# Binding a glutathione transferase across hydrophobic patches and charged edges

This site on an arthropod glutathione transferase mixes leucine, isoleucine and phenylalanine side chains with lysines, arginines and exposed backbone. A binder has to cover the nonpolar surface without stranding polar groups that would otherwise bond to water.

Target sequence: MAPAYKLIYFPVRGRAEHLRLMFVYAKVAYEDVKISKEEWEKLKPSTPWGQLPVLEIDGVMVEQSIPLARYLAKQFKLDGKDDLERLQADVFVAHLDDLKNQFGTLLREQDPDKKKEILKNLQKDVFPAFFEKLEKRVAKNGFSVSNSILWSDILLSALLEALMIKNILGDDFATKYPNLVRVKDTVFNTPDVKAYLAKRPHTEI

Starting 68-residue minibinder: SDAVDEDRRRFMDFFGPSSREALEKFFDLMFNGNDEDLREFVDSLDDEEYAVIAIAMFFFDPDDDDDN

All structures and outcomes here were computed, with predicted complexes judged at their interface, and none was measured. Each design applied swaps to the template, the best binder up to that point.

## The central pocket and its rim

Design 1 carried F31→W/V42→Y/Y50→I/F59→M, and with these swaps predicted binding weakened sharply. No reliable pose emerged. In the template, binder F59 had filled a pocket lined by target D97, L99, K100, F103 and L159, while binder F31 and Y50 covered separate patches. Reshaping all of these aromatic residues may have cost too much fit, but no single swap could be blamed.

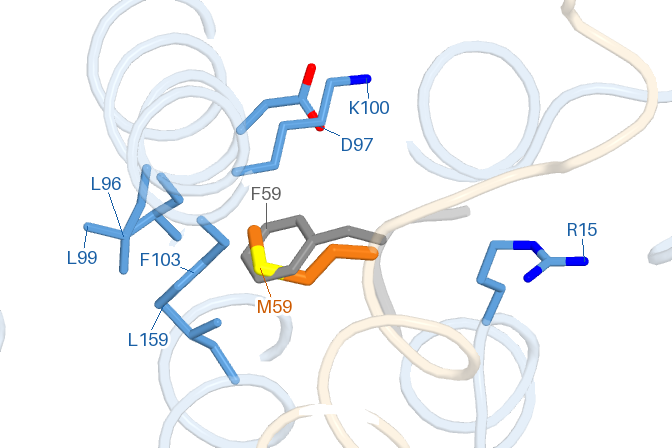
F59→M near target R15, K100, F103 and L159, with the old side chain gray, the new one orange and target residues blue. Only one of the repeated predictions is pictured each time, with dashes for its possible hydrogen bonds; some don't hold up in repeat predictions, and the text doesn't count them.

Modelling design 2, F31→A/D47→F/F59→Y/N68→R, suggested much poorer binding. Binder Y59 hydrogen-bonded to the backbone of target L96 but lost contact with target L99 and R15. The small A31 kept target K37 and gave up F10 and S36, and binder residues 42 and 43 lost their backbone bonds to target K166. New packing by F47 on target L119, N167 and I168 evidently did not compensate, and R68 found no lasting partner.

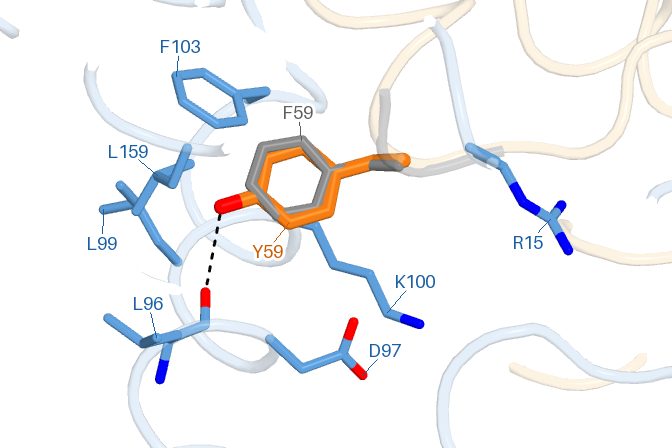
F59→Y among target R15, L96, L99, K100 and F103.

Predicted affinity after V4→L/V42→L/D47→P/D61→S, design 3, stood above that of the template. Binder L42, in helix 3, lost a backbone bond to target K166 but reached I205 as well as E204, plausibly covering more nonpolar surface. L4 and P47 only grazed the target, and S61 sat more loosely against target Q51 than the aspartate had. These modest changes did not fully explain the gain. All four swaps entered the template.

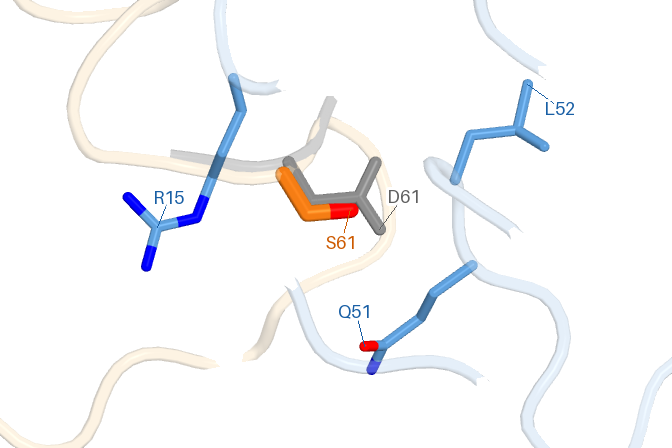
D61→S beside target R15, Q51 and L52.

## Helices 2 and 4 of the binder

Design 4 made the swaps F26→L/E49→Q, and its computed binding was reduced. The smaller L26 still reached target I205 but no longer V12, and binder L42 and Y50 both slipped off I205. Neutral Q49 turned a salt bridge with target K115 into an ordinary hydrogen bond. Either thinner packing or the lost charge pairing could have been responsible.

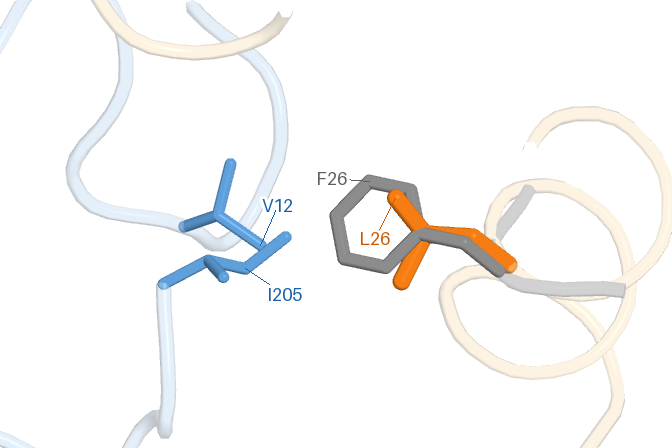
F26→L next to target V12 and I205.

Introducing S1→H/F59→N in design 5 gave a decline in predicted binding. Binder residue 1 stayed clear of the target in both forms, which pointed to position 59. Asparagine made backbone hydrogen bonds to target R15 and K100 but abandoned the packing on D97, L99, F103 and L159. A small polar amide was probably a poor substitute for a ring among those largely nonpolar walls.

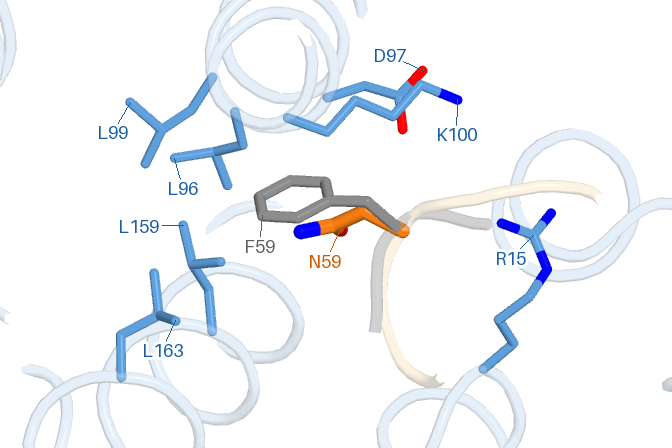
F59→N with target R15, L99, K100 and L159.

For design 6, E48→D/F59→L, expected affinity was greatly reduced. The model could not place the binder with confidence. Both swaps kept their chemical class but shrank the side chain: aspartate had less reach toward target K115, K116 and L119, and leucine lacked the flat ring that had met target F103. Shape may therefore have mattered as much as class.

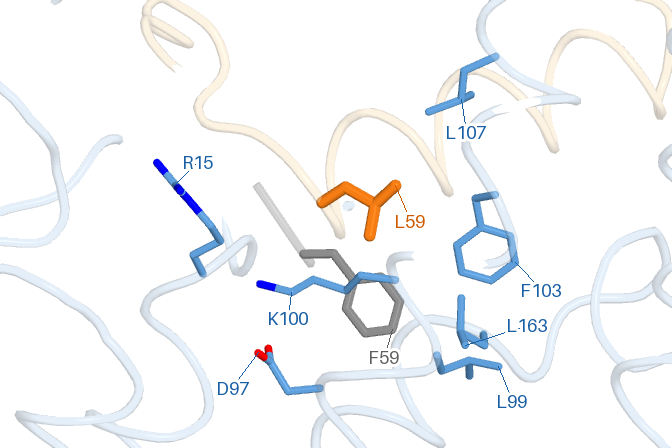
F59→L near target L99, K100, F103 and L107.

With L38→G/L42→E/E49→R/I55→F, design 7, modelled binding fell steeply. Again there was no dependable pose, so the reasons were conjecture. Binder E42 would have faced target E204 and binder R49 target K115, both like-charge pairings. Glycine could also have loosened helix 3, and F55 added bulk where isoleucine had rested on target F103.

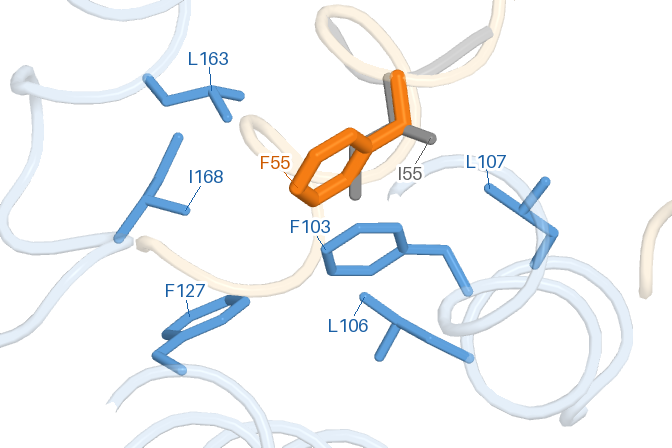
I55→F near target F103, L106, L107 and L163.

## The periphery and the target's C-terminal loop

Modelling design 8, F15→Y/D35→L/P47→Q/D63→T, suggested essentially unchanged binding. Binder Y15 lay on target L107 as phenylalanine had, L35 picked up target P201 and T203, and Q47 bonded to the backbone of target K166 and N167. Against that, T63 forfeited a salt bridge with target K44, and binder Y50 lost its hold on target E204. Gains and losses may have cancelled, and the template was kept.

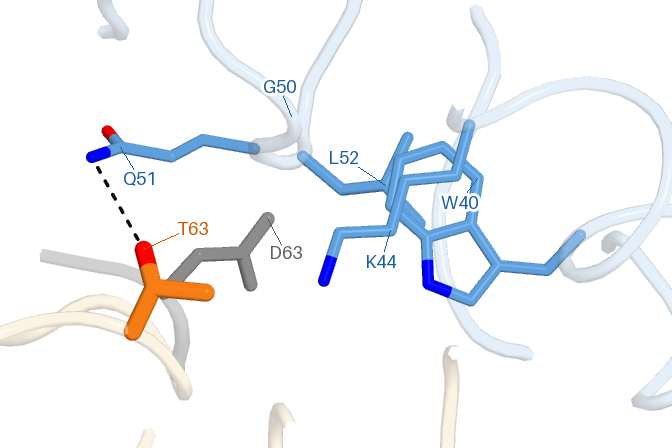
D63→T beside target K44, G50 and Q51.

Predicted affinity after D46→E/I53→R, design 9, stood far below that of the template. No trustworthy pose was found. Binder D46 had made no persistent contact, whereas I53 had rested on target I205. Arginine was the likelier culprit, since it put a long, charged side chain on a nonpolar contact close to target K166.

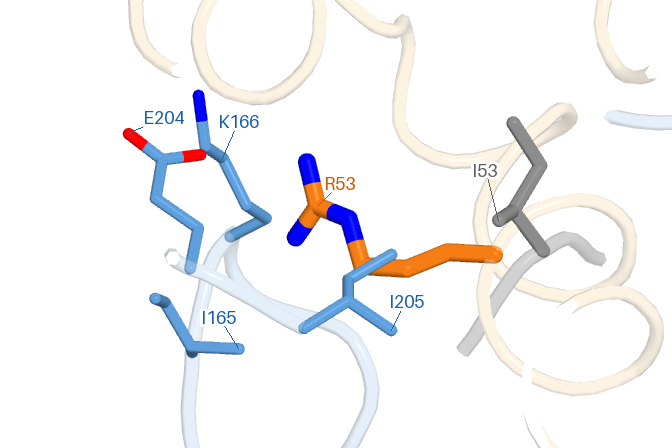
I53→R laid onto the template's pose, with target I165, K166, E204 and I205.

Design 10 combined L42→I/D46→A/E48→M/M57→I, and its computed binding was much reduced. Binder M48 added packing on target L106, I42 kept its neighbours, and A46 stayed out of contact. However, I57 gained target V12 while losing a backbone-to-backbone bond with R15, and binder S18 and E49 both let go of target K115. The extra nonpolar contact apparently did not repay these polar losses.

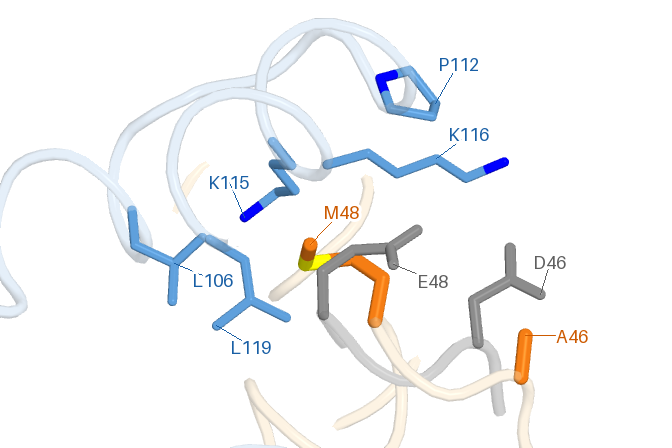
E48→M and D46→A near target L106, K115, K116 and L119.

Introducing L4→R/G16→Q/E48→N/S61→L in design 11 brought a large decline in predicted binding. Binder G16 had bonded backbone to backbone with target L107. Q16 lost that bond and lay on target Q110, perhaps because the loop needed glycine's freedom. The shorter N48 no longer reached target L119. R4 paired with target D97 but approached the like-charged K100, while L61 added packing on target R15 and Q51.

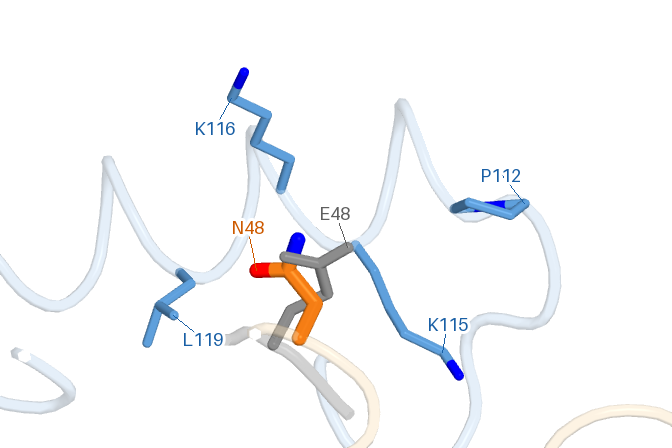
E48→N with target K115, K116 and L119.

## The target's loops and the L107 ridge

For design 12, M30→K/F60→T, expected affinity was about unchanged. Binder K30 lost target F10 but kept P11 and V12, adding a bond to the P11 backbone; lysine's long carbon chain can partly stand in for methionine. T60 gave up packing on target K100, while binder S18 and S19 gained bonds along target L107 to Q110. The exchange appeared even, and neither swap was retained.

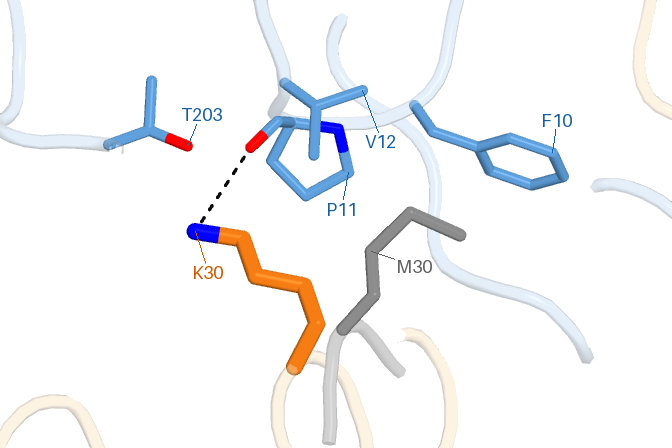
M30→K against target F10, P11 and V12.

With F14→Y/Y50→F, design 13, predicted binding improved. Binder F50, in helix 4, kept tyrosine's packing on target I165, K166, I168, E204 and I205 without the hydrogen bond to the E204 backbone, suggesting that the ring mattered more than the hydroxyl. Y14 eased away from target L107 and R108, while nearby binder S18 and S19 gained bonds to target Q110 and the L107 backbone. Credit could not be divided, and both swaps joined the template.

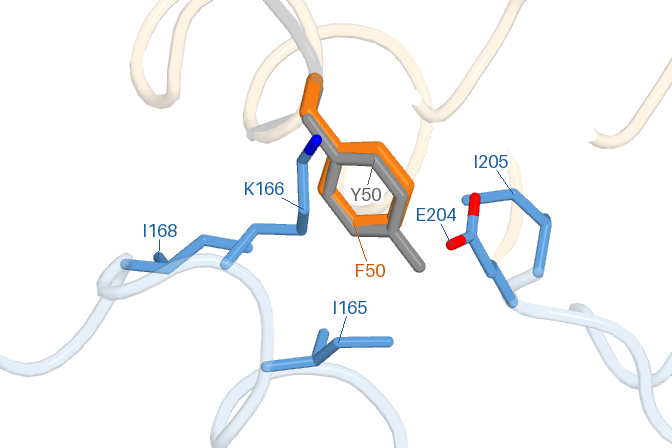
Y50→F among target I165, K166, I168, E204 and I205.

Modelling design 14, F26→Y/F31→A/F50→D/I55→M, suggested far poorer binding. The binder had no well-defined pose. D50 would have placed a carboxylate among the target's isoleucines and near its E204, a plausible penalty. A31 also removed the ring that had covered target F10, and the effects of Y26 and M55 could not be separated.

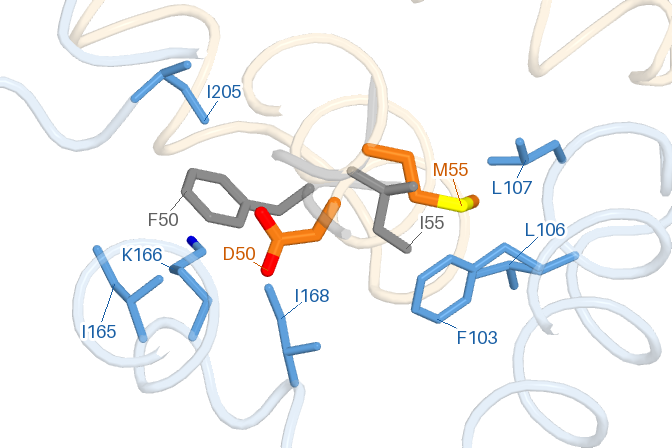
F50→D and I55→M laid onto the template's pose, with target F103, L107, I165, I168 and I205.

Predicted affinity after F26→Y/D43→E/I55→Y/F60→Q, design 15, stood below that of the template. Binder Y55 kept target F103 and L107 and bonded to the K100 backbone, but Q60 traded packing on target K100 and L107 for a backbone bond to R15. Y26 only brushed target I205, and E43 remained near the like-charged target E204. The new hydrogen bonds seemingly did not offset the looser packing.

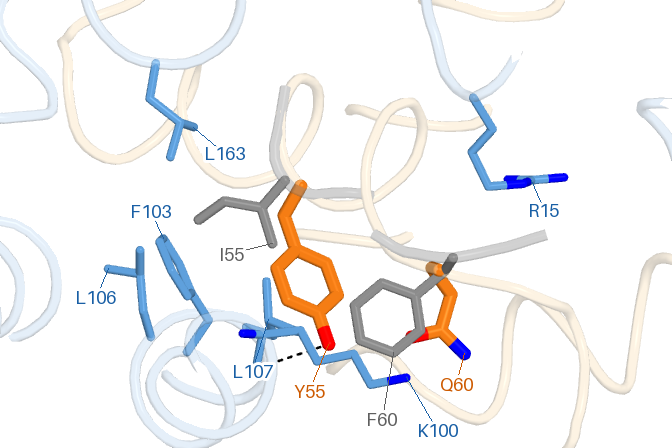
I55→Y and F60→Q near target R15, K100, F103 and L107.

## What the target favored

Design 13 was the best overall, with a confidently modelled interface and predicted binding far better than the start. It carried V4→L/F14→Y/V42→L/D47→P/Y50→F/D61→S.

Final sequence: SDALDEDRRRFMDYFGPSSREALEKFFDLMFNGNDEDLREFLDSLDPEEFAVIAIAMFFFSPDDDDDN

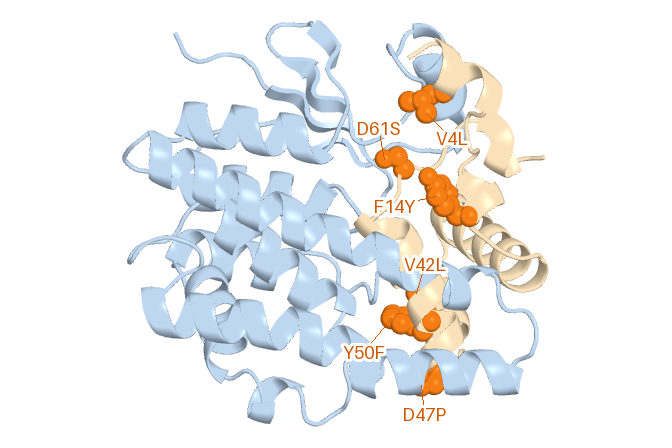
The final complex, with the target pale blue, the binder pale orange and side chains that differ from the start as orange spheres.

Because swaps always came in groups, preferences at single positions remained inferences. The predictions favored a hydrophobic helix 4, with binder F58 on target A158, L159 and A162, I55 on target F103 and L107, and phenylalanine at 59 in the central pocket. Every design that replaced F59 fared worse. The target's I165, I168 and I205 patch suited an uncharged ring at binder position 50, supported by L42 and I53, while binder F26 and F31 covered target I205 and F10 respectively.

Around this core, the predictions favored glycine at binder position 16, serines at 18 and 19 for hydrogen bonding, glutamate at 48 along target K115, K116 and L119, and backbone bonds to target R15 and K166. Binder positions 15, 30, 35 and 63 appeared more tolerant. The changes to avoid, on this evidence, were charges at binder positions 42, 50 and 53, like-charge pairings with target K115 or E204, and trading a well-fitted ring in the core for a smaller side chain, even one offering a new hydrogen bond.